Researcher: The target is a DUF7674 family protein from Burkholderiales, with this sequence: MMEEVHTIFLNNLTRIQAIHQAKVAAVQYWGDDIPLTVLFAELGRAIVSEFEKFSHEERAYVFDVVEQGMNSSDAVLSTAVATGLLEAISAKISKDPNLDRKLDSQLGTVSKKYLNDWSNWHTSK

The starting binder is this nanobody: QVQLVESGGGLVQAGGSLRLSCAASGYTSSILFMGWFRQAPGKEREGVAAMGSGSGSTLYADSVKGRFTISRDKGKNTVYLQMDSLKPEDTATYYCAAYVLVSRNDIEFQWGQGTQVTVSS

Co-folded model of the target and the binder:
Amino acid sequence: MMEEVHTIFLNNLTRIQAIHQAKVAAVQYWGDDIPLTVLFAELGRAIVSEFEKFSHEERAYVFDVVEQGMNSSDAVLSTAVATGLLEAISAKISKDPNLDRKLDSQLGTVSKKYLNDWSNWHTSK
Amino acid sequence: QVQLVESGGGLVQAGGSLRLSCAASGYTSSILFMGWFRQAPGKEREGVAAMGSGSGSTLYADSVKGRFTISRDKGKNTVYLQMDSLKPEDTATYYCAAYVLVSRNDIEFQWGQGTQVTVSS
């Protein structure tokens, strides 16, 4: 069962049609009981794949919604954003320095810190 | 706030095995990932293994891949580090760490006190 705050986050993020299509495809492939973290990983991959096609306004909106999820007081939501969505973004951009730089400029403060620390986990102090 | 308690360290011969445990308590729902770090005298602290709290995805330092395994207890906030084929180079203080969302706009590592692992040749 999905909490109301999770549904609101998903509704906000899927206002972008490409992300909505990714959600539909993920649910079709995995079933209605898809774990939240798995769903968010699919959305993260879609954000990377479609990033160049987003308008300036769509990029700002998407990453603001992601930052709101990271700052949620609901730990299930913030964990799924971090360990599902942001980790999938990190994995997909790790071999593309130009895309990495472009996405870094869009990330909110908490999202950027998480991705940096996850990417450099082995040297964290 | 999260409290981390390590156990399982000790003295072992090269080629031997140890299993470290880390029990997390407090506001554990805010943990984004947990992991193991180590620090040998005169060296910087380095990551050994990490596990995402939601996904269970794992990361390993190159120096331990194939020898060490991070795992967690189902339904509990305890992570383990199974350390096999130990080498003298693995000698260090091992720290459990949790990467935690502590407040709006603030995430940070929280650390255990450490447990000593000594591998004799």

How does it sit?

Modeller: All structures and binding outcomes here are computed, not measured in a lab. Numbering is sequential along each chain, not by an antibody scheme.

The binder lies mainly along a helix and loop near the target's C-terminus. Leu32 and Phe33 of CDR1 meet target Tyr114, Phe33 and CDR2's Leu59 meet target Trp118, and binder Phe37, Ala50 and Leu59 surround target Trp121. In CDR3, Tyr99 hydrogen-bonds to target Asp117, while Arg104 and Asn105 reach target Asn71.

Researcher: For binding, is the Leu59Tyr+Asp106Ser variant an upgrade or a downgrade?

Modeller: A predicted downgrade. Binder Leu59 rests on target Trp118 and Trp121, while Asp106 in CDR3 has no stable partner. The variant cannot be placed reliably; tyrosine may crowd the tryptophans, but either mutation could be responsible.

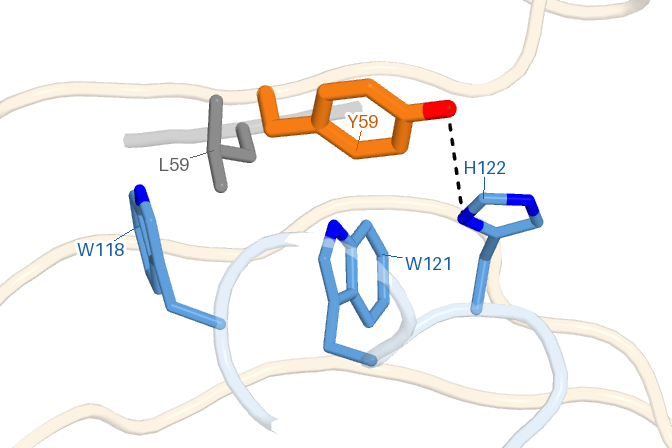
Leu59Tyr, with the old side chain gray, the new one orange, and target Trp118, Trp121 and His122 blue. Only one of the repeated predictions is pictured each time, with dashes for its possible hydrogen bonds; the description keeps to bonds found in a majority of the models.

Researcher: Which binds more tightly, Ala50Pro+Gly52Arg or its parent, the best design so far?

Modeller: The variant, by a large predicted margin, so it becomes the parent. In CDR2, Pro50 keeps alanine's contact with target Trp121 and adds Trp118. Where Gly52 only grazes the surface, Arg52 lies against target Trp118, forms a salt bridge with Glu87 and hydrogen-bonds to Tyr114. Binder Ser57 also engages target Glu87 and Trp118. Fuller packing and charge pairing plausibly help, though this variant cannot divide the credit.

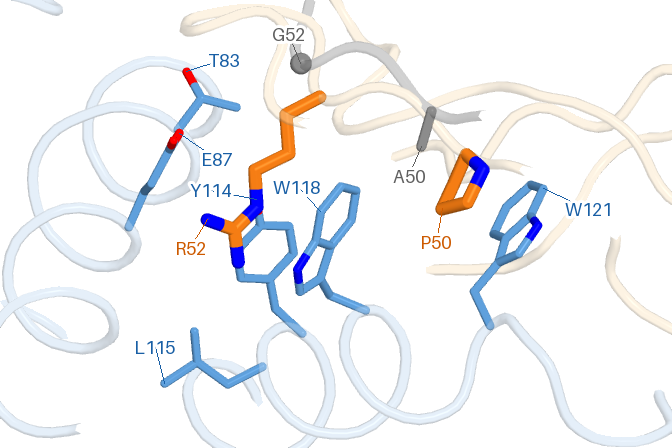
Ala50Pro+Gly52Arg among target Glu87, Tyr114, Trp118 and Trp121.

Researcher: Would Pro50Leu be a gain or a loss?

Modeller: A large predicted loss. Leucine still touches both target tryptophans, but binder Arg52 loses its hydrogen bond to target Tyr114, and binder Ser57 leaves target Trp118. The bigger side chain may unsettle CDR2.

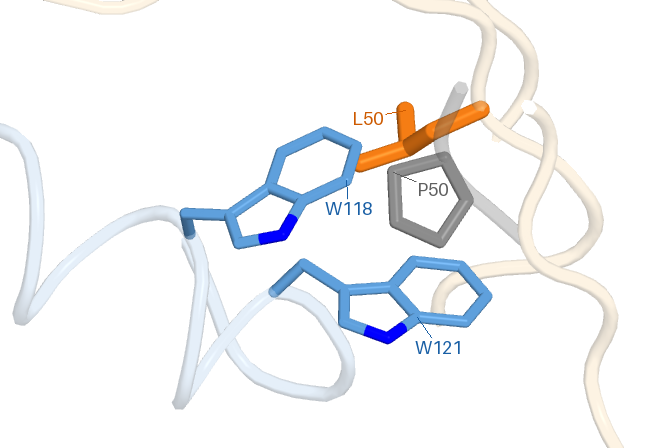
Pro50Leu beside target Trp118 and Trp121.

Researcher: Is Ser57Val+Asn105Gln an upgrade or a downgrade?

Modeller: A downgrade, as modelled. Valine lacks the hydroxyl that bonds to target Glu87, and Gln105 touches target Asn71 without asparagine's hydrogen bond. Binder Arg52's bond to target Tyr114 also goes. These polar losses may together account for it.

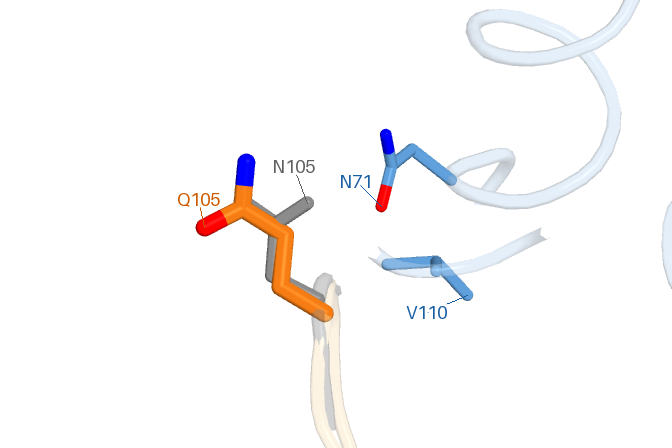
Asn105Gln near target Asn71 and Val110.

Researcher: Compare Arg52Lys+Thr58Val with the parent: which binds more tightly?

Modeller: The parent is predicted to, by far. Binder Arg52 engages target Glu87, Tyr114 and Trp118, whereas binder Thr58 only brushes that tryptophan. The variant has no dependable pose. Lysine keeps the charge but lacks arginine's flat guanidinium group, a possible cause, although valine may contribute.

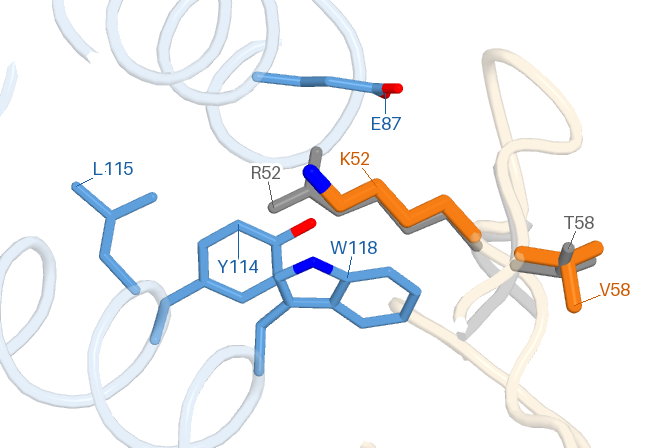
Arg52Lys+Thr58Val with target Glu87, Tyr114, Leu115 and Trp118.

Researcher: Would Arg104Thr be a gain or a loss?

Modeller: Neither one in the predictions, so the parent stays. Threonine rests against target Asn71 as arginine does, suggesting that this CDR3 contact needs neither length nor charge.

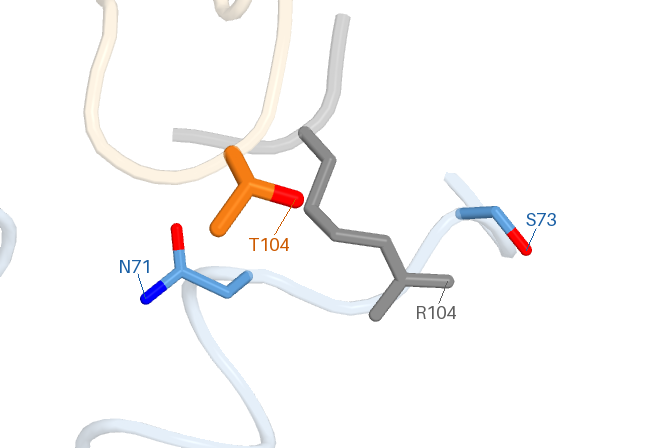
Arg104Thr beside target Asn71 and Ser73.

Researcher: Is Tyr99Trp+Asn105His an upgrade or a downgrade?

Modeller: A computed downgrade. His105 preserves the hydrogen bond to target Asn71. Trp99 trades contact with target Tyr114 for Lys113 and, lacking tyrosine's hydroxyl, makes no hydrogen bond to Asp117. That makes tryptophan the likelier cause, without isolating it.

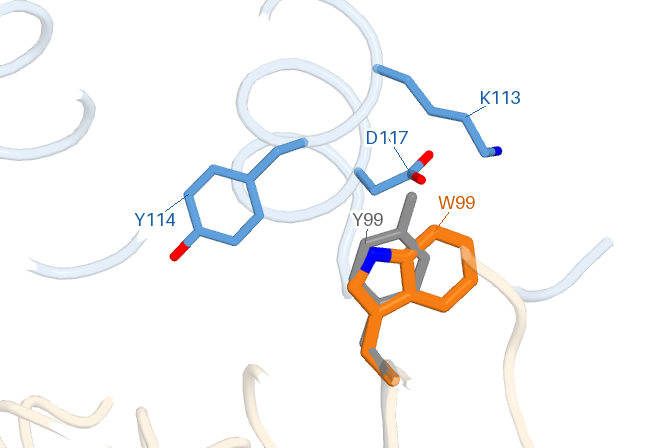
Tyr99Trp against target Lys113, Tyr114 and Asp117.

Researcher: Which holds the target more tightly, Pro50Ile+Arg52Asn or the parent?

Modeller: The parent is expected to. Ile50 still meets both target tryptophans, and Asn52 touches target Thr83 and Trp118 and bonds to Tyr114. But the short, neutral asparagine gives up the salt bridge to target Glu87. That, the loss of proline, or both may outweigh new contacts elsewhere.

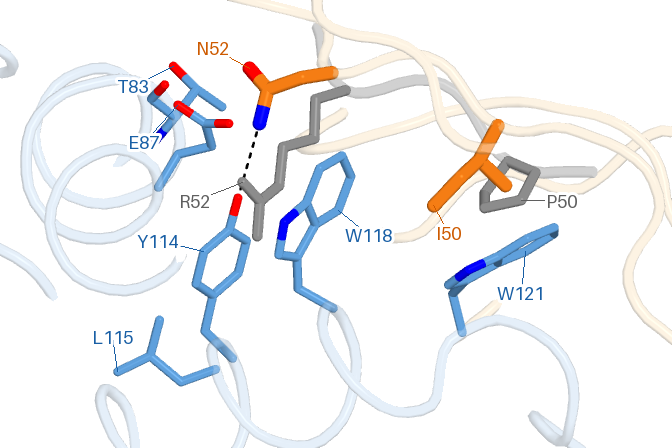
Pro50Ile+Arg52Asn among target Thr83, Glu87, Tyr114, Trp118 and Trp121.

Researcher: Would Pro50Ala+Tyr99Trp be a gain or a loss?

Modeller: A large loss in predicted binding. Ala50 reaches target Trp121 but no longer Trp118. Trp99 still touches target Asp117, without the hydrogen bond or the contact with Tyr114. Two holds on the same helix appear to weaken together.

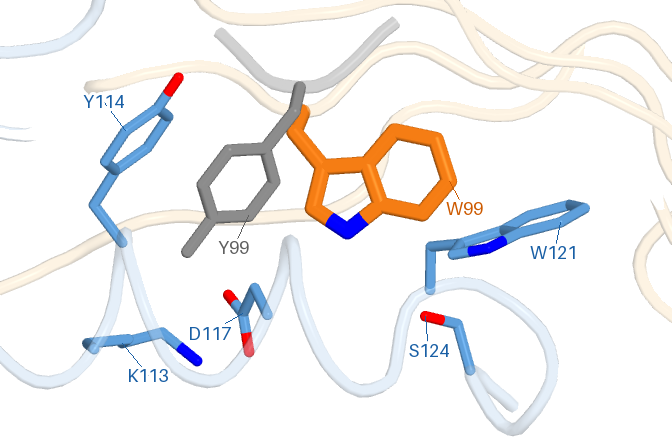
Tyr99Trp with target Lys113, Tyr114, Asp117, Trp121 and Ser124.

Researcher: Is Ser57Tyr an upgrade or a downgrade?

Modeller: A modelled downgrade. Tyrosine keeps contact with target Trp118 but drops serine's hydrogen bond to Glu87, and binder Arg52 loses its bond to target Tyr114. The ring probably carries the hydroxyl too far out.

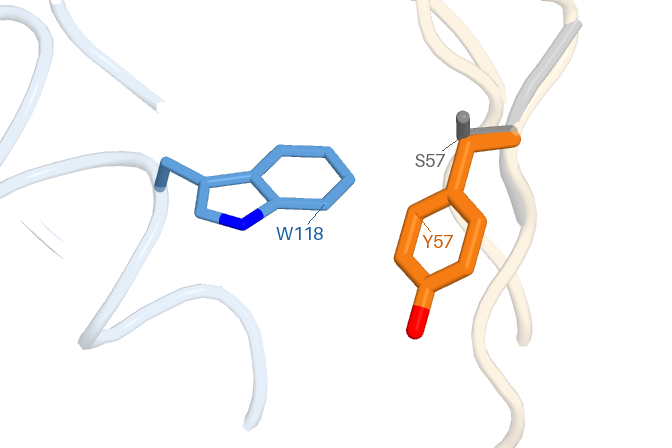
Ser57Tyr beside target Trp118, with the old binder laid onto the new pose.

Researcher: Between Phe33Ile+Phe109Tyr and the parent, which binds more tightly?

Modeller: The parent, by a wide computed margin. Binder Phe33 sits among target Tyr114, Asp117, Trp118 and Trp121, and CDR3's Phe109 meets target Trp121 and Lys125. No trustworthy pose emerges for the variant. Removing so central a ring may leave a gap, but the added hydroxyl at 109 could also interfere.

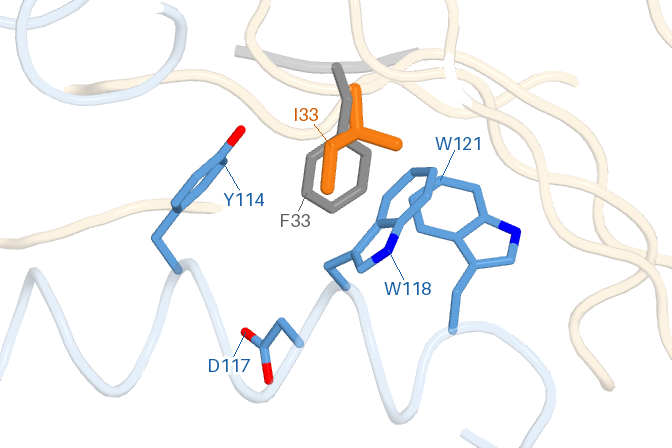
Phe33Ile amid target Tyr114, Asp117, Trp118 and Trp121.

Researcher: Would Leu101Phe be a gain or a loss?

Modeller: A predicted gain, and it is carried forward. Leu101 in CDR3 hardly reaches the target, whereas phenylalanine lies against target Ser78 and Thr79. Binder Leu32 gains contact with target Thr83, and the backbone of binder Ser55 bonds to target Glu87. Binder Arg52 loses its salt bridge and its bond to target Tyr114, and binder Ser57 its bond to Glu87, so the broader packing seems to more than compensate.

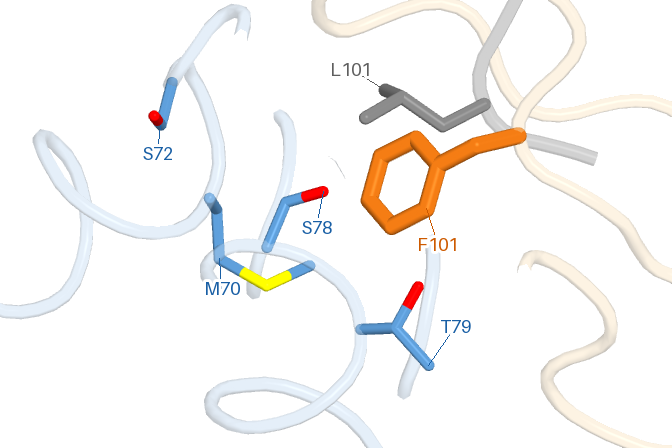
Leu101Phe near target Met70, Ser72, Ser78 and Thr79.

Researcher: Is Ser29Phe+Ser55Thr an upgrade or a downgrade?

Modeller: An upgrade, as modelled, and the new parent. In CDR1, Ser29 only skims target Thr79, while Phe29 rests on target Ala75. In CDR2, Thr55 keeps serine's hydrogen bonding to target Glu87 and also packs against it. Either addition of nonpolar surface could help.

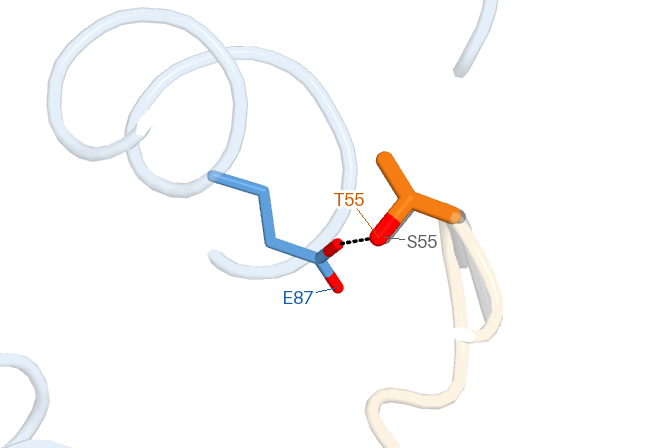
Ser55Thr beside target Glu87.

Researcher: Compare Gly54Gln with the parent: which binds more tightly?

Modeller: The parent is predicted to, by far. Gly54 bonds through its backbone to target Glu87. Glutamine instead touches target Thr37 and Thr83, and the backbone bonds from binder positions 54 and 55 disappear, although Arg52 regains its salt bridge. This CDR2 turn probably needs glycine's small size or backbone freedom.

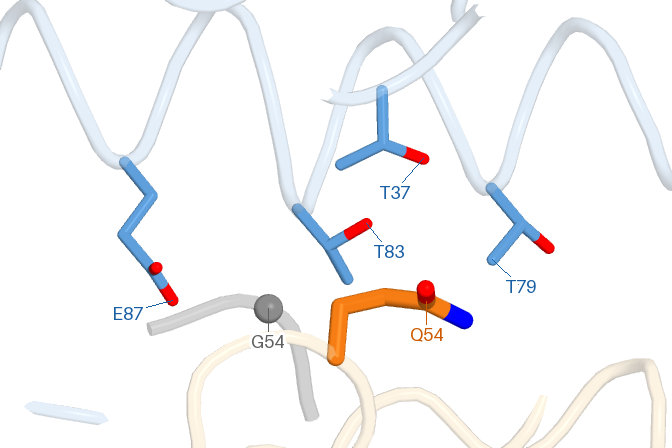
Gly54Gln with target Thr37, Thr79, Thr83 and Glu87.

Researcher: Would Thr55Ser be a gain or a loss?

Modeller: A computed loss. Serine keeps the hydrogen bonding to target Glu87 but not the packing, and binder Gly54 loses its bond to that glutamate. This reversal isolates threonine's methyl group, which may steady the turn.

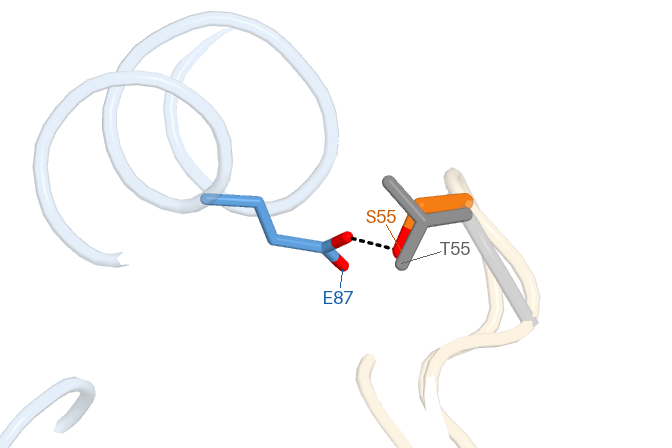
Thr55Ser next to target Glu87.

Researcher: Is Phe29Gln an upgrade or a downgrade?

Modeller: A predicted downgrade. Gln29 makes a backbone hydrogen bond to target Thr79 but leaves target Ala75, which binder Tyr27 now touches. That small nonpolar patch seems better served by phenylalanine.

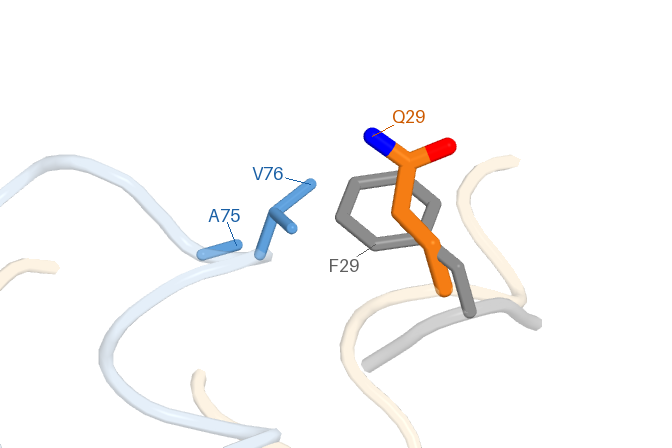
Phe29Gln near target Ala75 and Val76.

Researcher: Which binds more tightly, Gly54Phe+Tyr99Trp or the parent?

Modeller: The parent, by a large modelled margin. Its Gly54 and Tyr99 hydrogen-bond to target Glu87 and Asp117, respectively. Bulkier residues might disrupt both sites, but the variant's placement is too uncertain for contacts to explain the result.

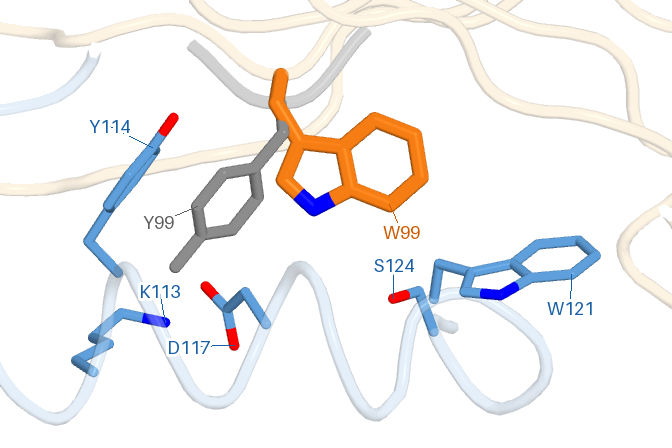
Tyr99Trp alongside target Lys113, Tyr114, Asp117, Trp121 and Ser124.

Researcher: Would Pro50Ala alone be a gain or a loss?

Modeller: A large predicted loss. Alanine still touches target Trp118 and Trp121, so local contacts do not explain it. Farther off, framework Phe37 and Glu44 lose target Lys125 and Ser124, respectively. Proline's rigid ring may help set how the whole binder sits.

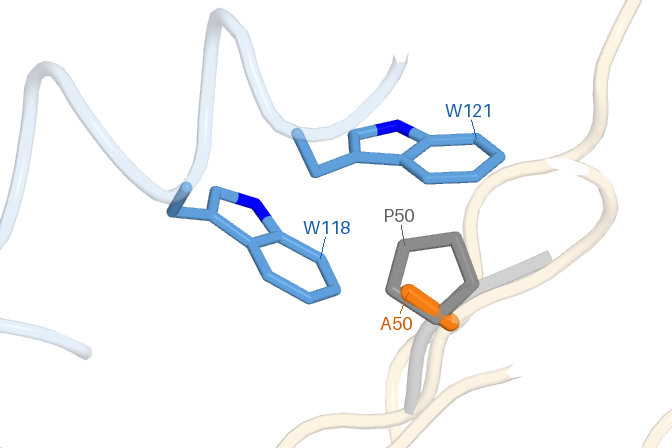
Pro50Ala beside target Trp118 and Trp121.

Researcher: Which design is best overall?

Modeller: The one carrying Ser29Phe+Ala50Pro+Gly52Arg+Ser55Thr+Leu101Phe. It is predicted to bind far better than the start, with a confidently modelled interface. Its sequence is: QVQLVESGGGLVQAGGSLRLSCAASGYTFSILFMGWFRQAPGKEREGVAPMRSGTGSTLYADSVKGRFTISRDKGKNTVYLQMDSLKPEDTATYYCAAYVFVSRNDIEFQWGQGTQVTVSS

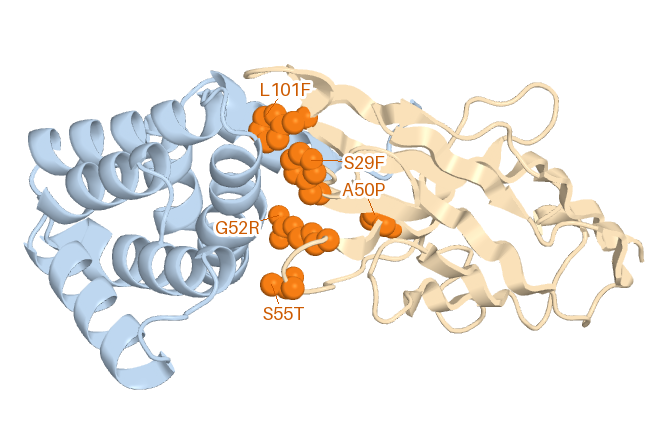
The final complex, with the target pale blue, the binder pale orange, and side chains that differ from the start as orange spheres.

Researcher: What does this target want from a binder?

Modeller: The predictions favor close packing over target Tyr114, Trp118 and Trp121, supplied by binder Leu32, Phe33, Pro50, Leu59 and Tyr99, with the tyrosine also bonding to target Asp117. Proline has the clearest support, since both alanine and leucine fare far worse.

Around target Glu87, they favor glycine at binder position 54 and threonine at 55, with their backbones free to hydrogen-bond. Arginine at 52 belongs to the favored design, but it is never changed alone and its salt bridge appears dispensable. Phenylalanines at binder positions 29 and 101 extend the packing to target Ala75, Ser78 and Thr79, while the framework holds target Ser124 and Lys125.

They argue against bulk at binder positions 54 and 57, and glutamine at 29. Tryptophan at 99, isoleucine at 33 and tyrosine at 59 also look risky, though that evidence comes only from paired mutations.